Edits to a minibinder against isoprene-epoxide--glutathione S-transferase

The target was isoprene-epoxide--glutathione S-transferase from Rhodococcus sp.

Target sequence: MITVYGYVPAWGIPDISPYVTKVVNYLSFTGIEFEYKTQDLATLDQDSPHGKLPYIVDSDGTKVGDSNTIIEYLKNKFGDKLDADLSKQQLAQALAFHRLIEEHLYWSGIIQARWQDDAGWETYIPFIVQGAEVTPEMRVGLDAFRARILDGFNGQGMGRRSEEVVAEFFRADIDALSDFLDDKPFILGDKVHSIDASLYSTLRHIADQPQQWLGSGYVQTKPNLVDYLERIRKQYDI

Its site combined a largely nonpolar helical surface with a polar rim of charged side chains and exposed backbone. The binder was a 67-residue minibinder.

Starting sequence: SYEDLSPEERRRADLQRELRNTLLALAFYYMAAQGPDPGSDTPEQRRKRAEIRAAMDKVRAALRALE

In silico complex, binder last:
């Protein structure tokens, strides 16, 4: 049985990390038996292959980190349950959407709301520390962690833009996803594919996160995206 | 409960809590010191991670001594 380690469930979502949630989504879509455990952050550096979340532990003790590497491991072990029907063109579309979701929308919708915005950051801290008391010593460590994430946001380029420009990028990403989904039940057609594990994770995080910012509520203005989210929630109970 | 502890037991519990909080603070520093990808750390980042890990190991040893 696969064990997935994450930060903590919240907001009706399996985990506060979209990358942990992506792994949970993939396991749920494939029907691979798994359990979820909250990671003890005090031992993360010892327990995780890369000192990060997510990671999995397989029944034979094999540990795999990095959400994309985890999904490749699962495909190799259990077979490609989701993508075998995709054409080369659809695989190219999936790659393009993977980049849009994880390399653009993630920054404009999640990093902007939870890490860049001061009020958003303050509301996020209790979940990151898993309900522990935030001491002055812990605050110094949390501030260093926030600074590293924001350094990445700046290096990506979007972190050097105004909040208003970031919201425009966010809305353009959501518009493109809504337009491409059109009337399809899932992003690449009649069934879920691996890309839906990523899309469902990021869209649900944006739609259901408690943090407020200029992009708040925009996903909900897209009826087909709302229907997409509800369809997966009902079908997979996630 | 903490309220039912002897003075010595309370001092031990307080020290355990403080060491645990220090370890969590160091864990966030460790997460902050990593490169974006596995194996992408610069020599400076590797040295910084090693220093943080060494500090975490000292705190872990102190916690074990209180068990």
């Amino acid at each position: 049985m696969i064990t997935v380690y994450g930060y903590v469930p919240a907001w009706g979502i399996p985990d506060i990390s979209p990358y942990v949630t992506k792994v949970v989504n993939y396991l749920s879509f494939t029907g691979i038996e798994f359990e979820y455990k909250t990671q003890d952050l005090a031992t993360l550096d010892q327990d995780s292959p890369h000192g990060k979340l997510p990671y999995i532990v397989d029944s034979d003790g094999t540990k795999v980190g990095d959400s994309n590497t985890i999904i490749e491991y699962l495909k190799n072990k259990f077979g490609d349950k989701l993508d075998a029907d995709l054409s080369k063109q659809q695989l190219a579309q999936a790659l393009a959407f993977h980049r849009l979701i994880e390399e653009h929308l993630y920054w404009s919708g999640i990093i902007q709301a939870r890490w860049q915005d001061d009020a958003g950051w303050e509301t996020y801290i209790p979940f990151i520390v898993q309900g522990a008391e935030v001491t002055p010593e812990m605050r110094v460590g949390l501030d260093a962690f926030r600074a590293r994430i924001l350094d990445g946001f700046n290096g990506q380029g979007m972190g050097r833009r105004s909040e208003e420009v970031v919201a425009e990028f966010f809305r353009a990403d959501i518009d493109a996803l809504s337009d491409f989904l059109d009337d399809k039940p899932f992003i690449l057609g009649d069934k879920v594919h691996s890309i839906d594990a990523s899309l469902y994770s990021t869209l649900r995080h944006i739609a259901d996160q408690p943090q407020q910012w200029l992009g708040s509520g925009y996903v909900q203005t897209k009826p087909n995206l709302v229907d997409y989210l509800e369809r997966i929630r009902k079908q997979y109970d996630i | 409960s903490y309220e039912d502890l002897s003075p010595e037991e309370r001092r031990r519990a307080d020290l355990q809590r403080e060491l645990r909080n220090t370890l969590l603070a160091l864990a966030f520093y460790y997460m902050a010191a990593q490169g974006p990808d596995p194996g992408s750390d610069t020599p400076e980042q590797r040295r910084k991670r090693a220093e943080i890990r060494a500090a975490m190991d000292k705190v872990r040893a102190a916690l074990r001594a209180l068990e």

At the start, the binder's first helix set Phe28 among target Leu41, Ile128, Val129, Met138, Gly141 and Leu142. The following loop ran past target His50 and Lys52, and the second helix presented Arg53 and Arg60 to target Asp45.

All structures and outcomes here were computed, with a prediction rather than an assay deciding each verdict. Each mutant was made from the best design so far, the incumbent, and compared with it. Residues belong to the binder unless marked as the target's.

1. Gln45→Asp and Met56→His changed the second helix, where Gln45 had grazed target Arg148 and Met56 had rested against target Asp45. The mutant ranked lower and was dropped. Binder Asp45 formed a salt bridge with target Arg148, and His56 hydrogen-bonded to the backbone of target Ala42. Losses on the first helix may have outweighed these gains, as Thr22 left target Glu137 and Ala32 left target Phe145.

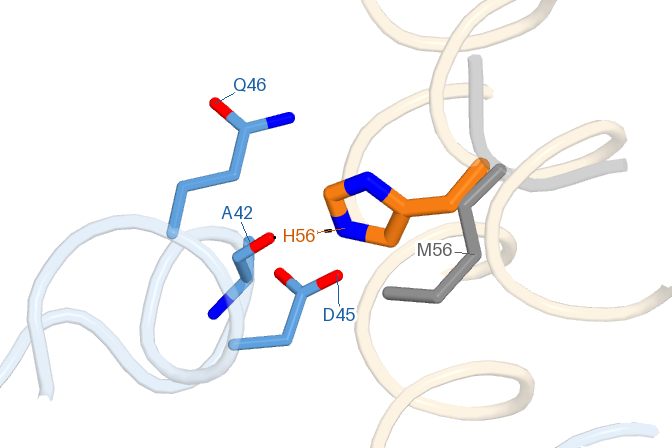
Met56→His near target Ala42, Asp45 and Gln46, with the old side chain gray, the new one orange and target residues blue. Each close-up shows one of several predicted models, with close polar atoms joined by dashes; the description keeps to bonds found in a majority of the models.

2. Leu24→Ile altered a first-helix residue lying against target Leu41, Ala42 and Met138, and Pro38→Asp a loop residue touching target His50. Predicted binding was about the same, so the incumbent stayed. Ile24 kept the same partners, as suits a similar nonpolar side chain. Asp38 made no lasting contact, though Asp37 paired with target Lys52 while nearing the like-charged target Asp66.

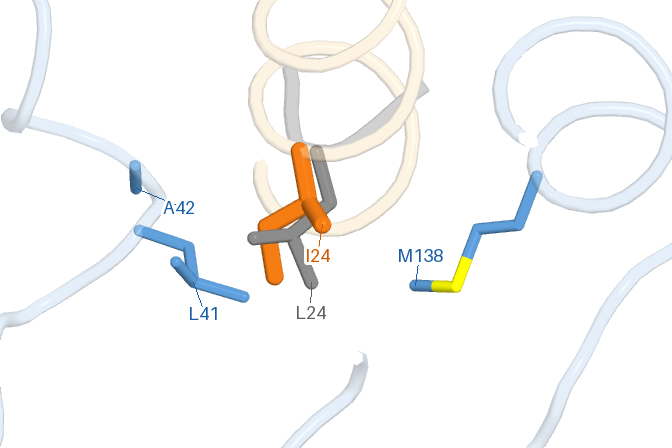
Leu24→Ile with target Leu41, Ala42 and Met138.

3. Asn21→Leu replaced a first-helix amide that touched target Thr135 and Met138. This edit was predicted to improve binding slightly and was carried forward. Leu21 held only target Thr135, and Tyr29 lost target Val140, so the contacts did not explain the gain. Leucine's greater preference for helices may have contributed.

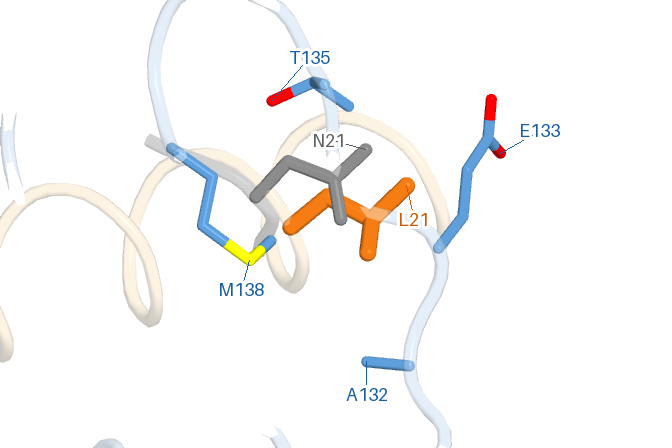
Asn21→Leu with target Ala132, Glu133, Thr135 and Met138.

4. Arg17→Lys exchanged a first-helix residue that formed a salt bridge with target Glu133. The ranking barely moved, and arginine was retained. Lys17 made the same bridge, suggesting that either positive side chain could serve here.

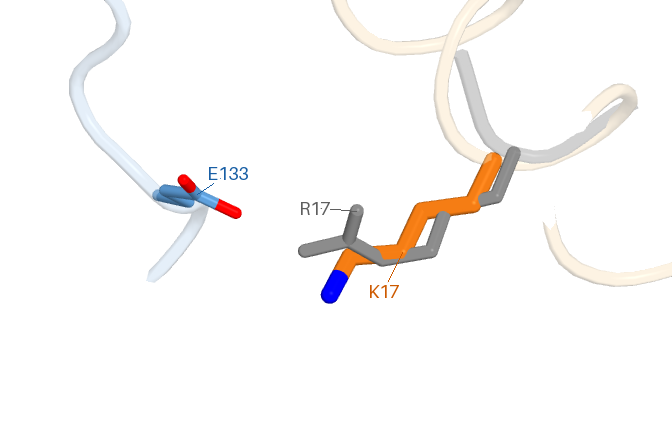
Arg17→Lys beside target Glu133.

5. Ser1→Gly, at the chain's start, and Arg20→Tyr, in the first helix, replaced residues with no lasting hold on the target. The mutant ranked about level and was not kept. Tyr20 lay against target Asp40 and Ala42 and hydrogen-bonded to the aspartate. Meanwhile the backbones of Gly35 and Pro36 lost their hydrogen bonds to target Lys52, possibly offsetting that gain.

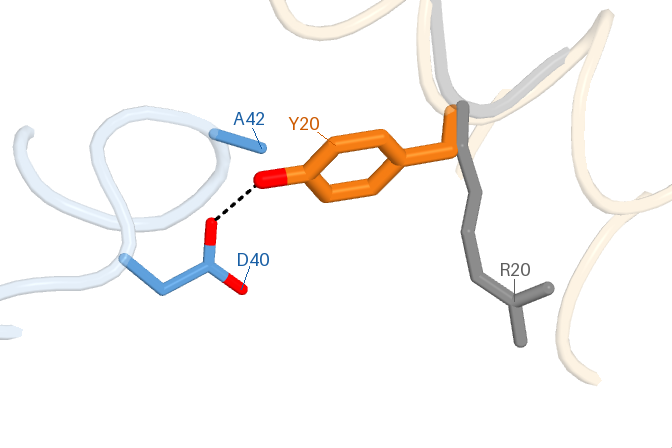
Arg20→Tyr with target Asp40 and Ala42.

6. Gln34→Asp changed a loop residue that leaned on target Lys52. No clear change in binding was predicted, and the incumbent stood. Asp34 formed a salt bridge with that lysine, and its backbone hydrogen-bonded to target Arg148. The cost of stripping water from the charges may have cancelled the benefit of pairing them.

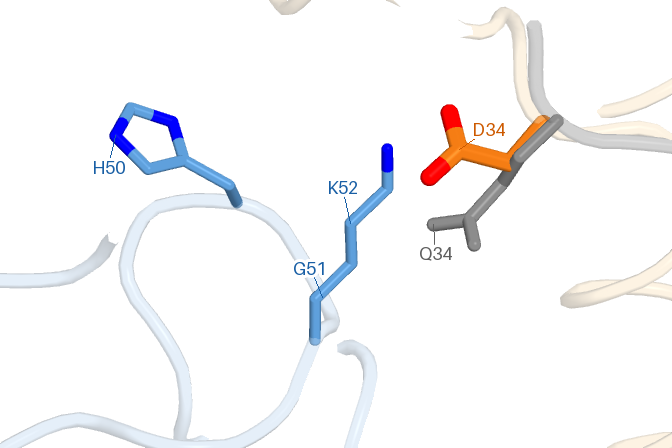
Gln34→Asp with target His50, Gly51 and Lys52.

7. Leu21→Asn and Thr22→Ile altered first-helix neighbours, of which Leu21 had touched target Thr135 and Thr22 had only brushed target Glu137. The pair performed comparably in silico and was set aside. Asn21 still met target Thr135, Ile22 found no steady partner, and Arg17 lost its bridge to target Glu133. Isoleucine may have offset the reversal of a small gain, but it was not tested alone.

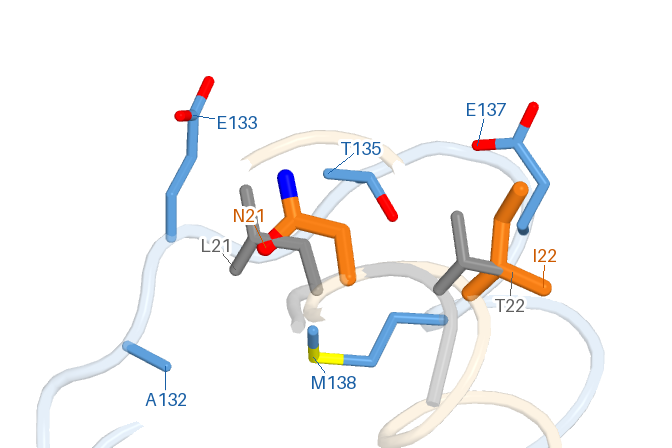
Leu21→Asn and Thr22→Ile with target Ala132, Glu133, Thr135, Glu137 and Met138.

8. Gly35→Asp added a side chain where the loop backbone hydrogen-bonded to target Lys52. The ranking was essentially unchanged, so glycine stayed. Asp35 preserved the bond without adding a salt bridge, consistent with a contact that depended little on the side chain.

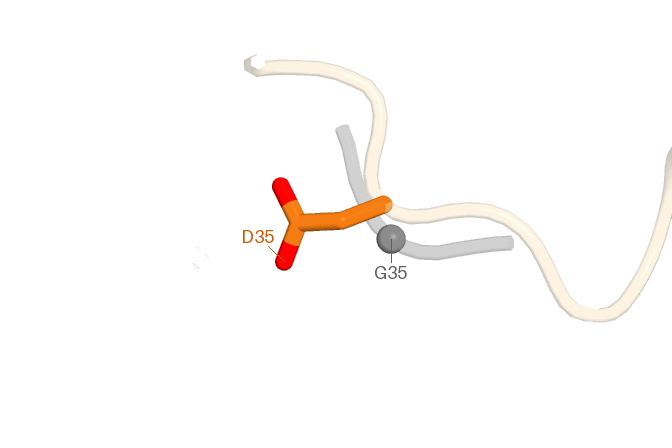
Gly35→Asp, with no target residue close enough to be drawn.

9. Phe28→Met changed the ring seated in the target's nonpolar patch. Arg60→Ser changed a residue that bridged to target Asp45, hydrogen-bonded to the backbone of target Ala42 and touched target Gln46. Together they were predicted to weaken binding and were discarded. Met28 kept target Leu41, Gly141 and Leu142 but missed target Ile128, Val129 and Met138, while Ser60 made no lasting contact. Either loss could have accounted for the decline.

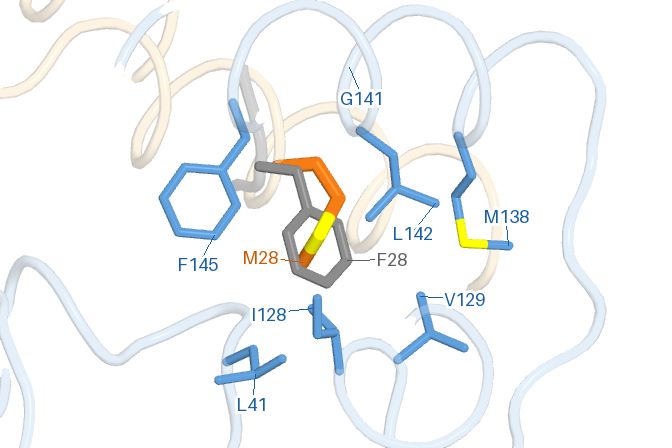
Phe28→Met among target Leu41, Ile128, Val129, Met138, Gly141, Leu142 and Phe145.

10. Arg20→Tyr was paired with Leu23→Val in the first helix, where Arg20 had lacked a steady partner and Leu23 had touched target Ala42. The mutant outperformed the incumbent in silico and replaced it. Tyr20 hydrogen-bonded to target Asp40, and both new residues met target Ala42. Unlike in mutant 5, the loop kept its bonds to target Lys52. That may have let the tyrosine contact pay off, although valine could also have contributed.

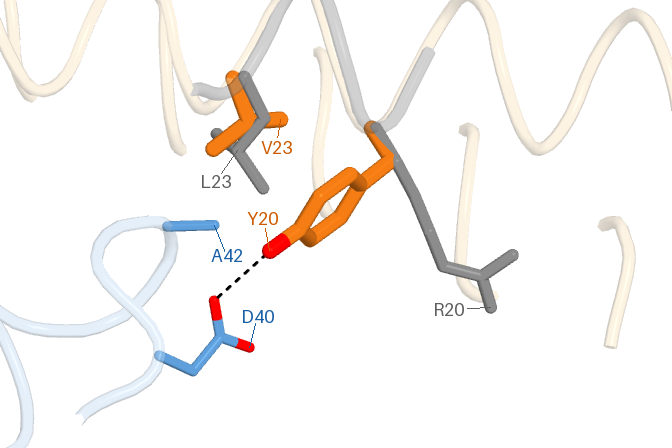
Arg20→Tyr and Leu23→Val with target Asp40 and Ala42.

11. Tyr29→His changed a first-helix ring lying over target Val140, Gly141 and Ala144, and Leu63→Met a second-helix residue without regular target contact. A slightly stronger binder was expected, and both edits were kept. His29 covered only target Val140 and Gly141, and Met63 gained no partner. A smaller ring or altered packing within the binder might have helped, but the contacts did not settle it.

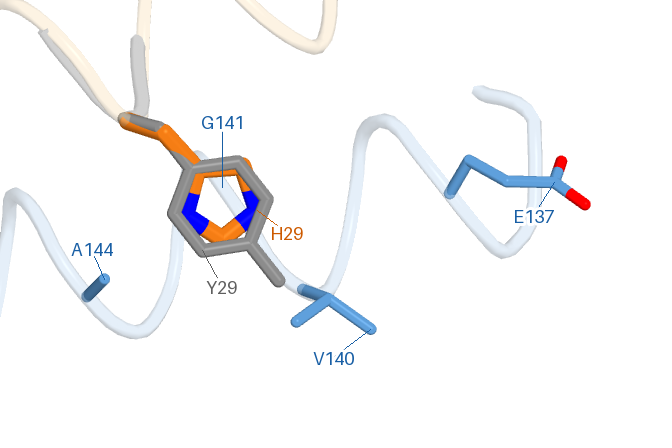
Tyr29→His with target Glu137, Val140, Gly141 and Ala144.

12. Leu15→Arg in the first helix and Ala62→Glu in the second placed charges at positions that had not engaged the target. The mutant ranked slightly higher and became the incumbent. Neither new residue engaged it either, leaving the gain unexplained by contacts. Charged side chains may simply have suited the binder's surface better.

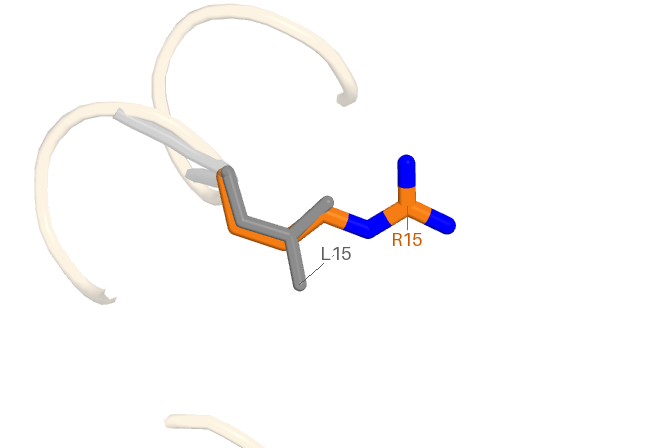
Leu15→Arg, with no target residue near enough to be drawn.

13. Met56→Lys and Met63→Leu changed the second helix, where Met56 had grazed target Ala42 and Asp45 and Met63 had no steady partner. The edits were predicted to impair binding and were dropped. Lys56 bridged to target Asp45 and hydrogen-bonded to the backbone of target Ala42, but Tyr20 lost target Asp40 and Ala42, and Leu24 shifted from target Leu41 to Ala42. As in mutant 1, a polar residue at position 56 may have disturbed the first helix, though neither mutant isolated it.

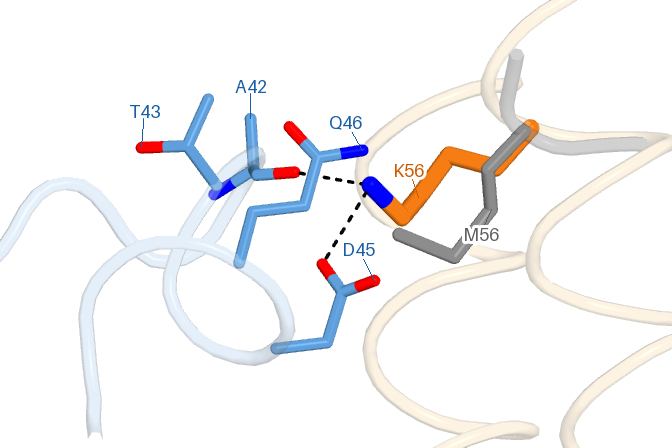
Met56→Lys with target Ala42, Thr43, Asp45 and Gln46.

14. Phe28→Ser replaced the ring in the nonpolar patch, and Asp37→Glu lengthened a loop residue that skimmed target Lys52. The mutant underperformed slightly in silico and was not kept. Ser28 touched only target Gly141 and Leu142, and Glu37 held nothing steadily. The penalty was small for so much lost packing, perhaps cushioned by a new hydrogen bond from His29 to the backbone of target Glu137.

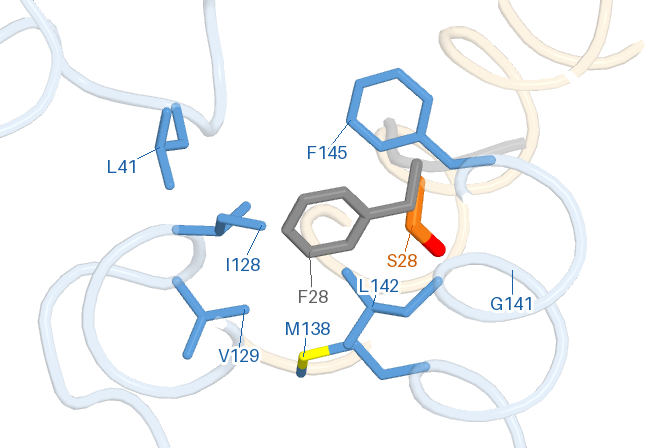
Phe28→Ser among target Leu41, Ile128, Val129, Met138, Gly141, Leu142 and Phe145.

15. Pro36→Glu altered a loop residue whose backbone bonded to target Lys52. Arg53→Asn altered a second-helix residue that held target Asp45 by both its charge and its backbone. Predicted binding hardly differed, and the incumbent remained. Glu36 kept the backbone bond and Asn53 hydrogen-bonded to target Asp45, suggesting that this salt bridge was dispensable while Arg60 was present.

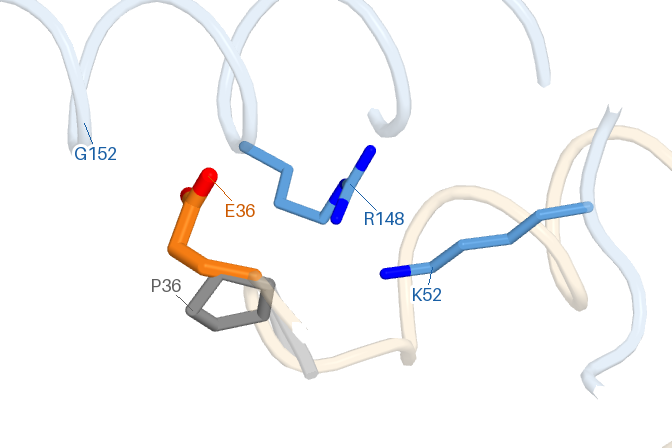
Pro36→Glu with target Lys52, Arg148 and Gly152.

16. Val23→Arg and Gln34→Trp enlarged two residues. Val23 had touched target Ala42, while Gln34 had hydrogen-bonded to the backbones of target His50 and Gly51 and leaned on target Lys52. The mutant was expected to be a weaker binder and was discarded. Arg23 bonded to the backbone of target Ala42 as Arg60 lost that bond, and Trp34 lay against target His50 and Lys52 without glutamine's hydrogen bonds. Competition between the arginines or poorer loop anchoring could have been responsible.

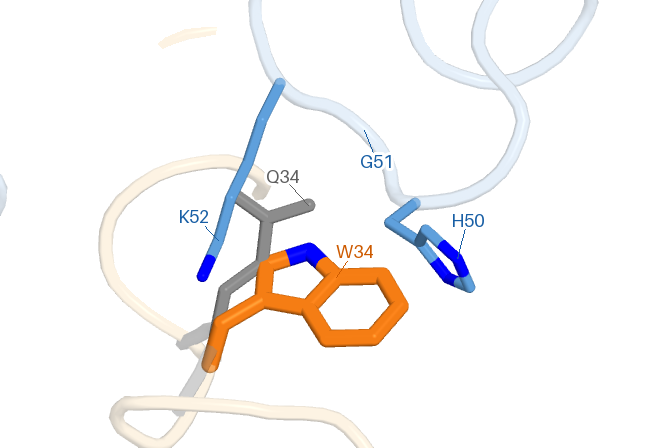
Gln34→Trp with target His50, Gly51 and Lys52.

17. Leu21→Phe and His29→Tyr changed the first helix, where Leu21 had touched target Thr135 and Met138, and His29 target Val140 and Gly141. The mutant ranked far lower, and neither edit was kept. Both rings retained those partners and Phe21 added target Glu133. However, Phe28 lost target Met138, Ala32 lost target Phe145, and the Met31 backbone lost its bond to target Arg148. The added bulk may have shifted the helix. Earlier incumbents had carried Tyr29, which pointed tentatively to Phe21 or the combination.

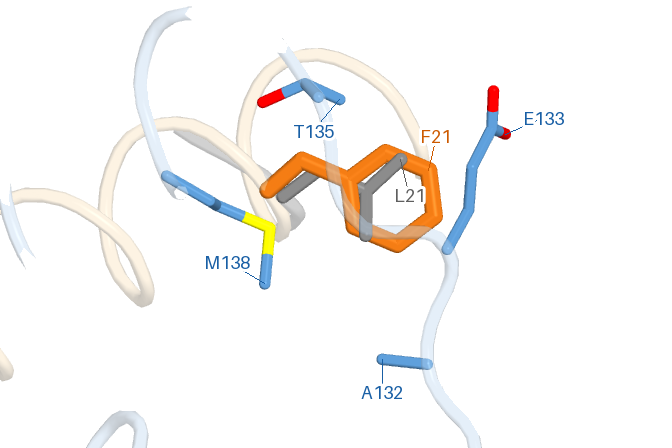
Leu21→Phe with target Ala132, Glu133, Thr135 and Met138.

The best design overall was mutant 12, which ranked far higher than the start and had a confidently predicted interface. It carried Leu15→Arg, Arg20→Tyr, Asn21→Leu, Leu23→Val, Tyr29→His, Ala62→Glu and Leu63→Met.

Final sequence: SYEDLSPEERRRADRQRELYLTVLALAFHYMAAQGPDPGSDTPEQRRKRAEIRAAMDKVRAEMRALE

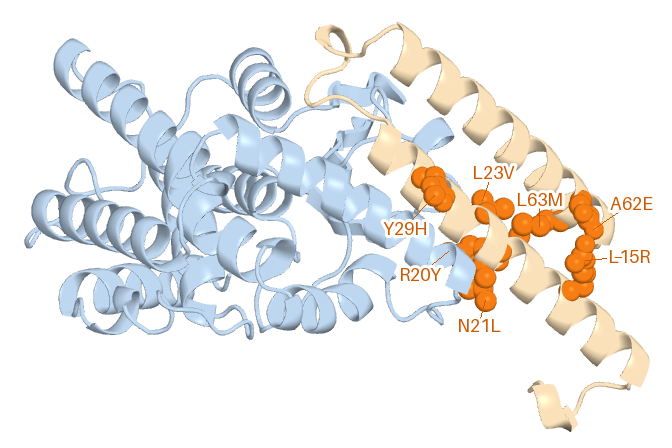
The whole final complex, with the target pale blue, the binder pale orange and side chains that differ from the start as orange spheres.

Against this target, the predictions favored a first helix with a nonpolar face. Phe28 filled the patch around target Ile128, Val129 and Met138 more fully than methionine or serine, supported by aliphatic residues at 21, 23 and 24, small Ala25 and Ala32, and Met31. At the edges, the favored design placed Tyr20 at target Asp40, His29 over target Val140 and Gly141, and a positive residue at 17 opposite target Glu133. On the polar rim, Gln34 bonded to target backbone, the loop's own backbone held target Lys52, and Arg60 paired with target Asp45 alongside a hydrogen-bonding residue at 53.

The predictions disfavored mutants that shrank Phe28 or Arg60, put histidine or lysine at 56, or added bulk at 21 and 29 or at 23 and 34, though all these warnings came from paired edits. Extra salt bridges brought no clear gain, and new contacts tended not to help when established packing or hydrogen bonds were lost in exchange.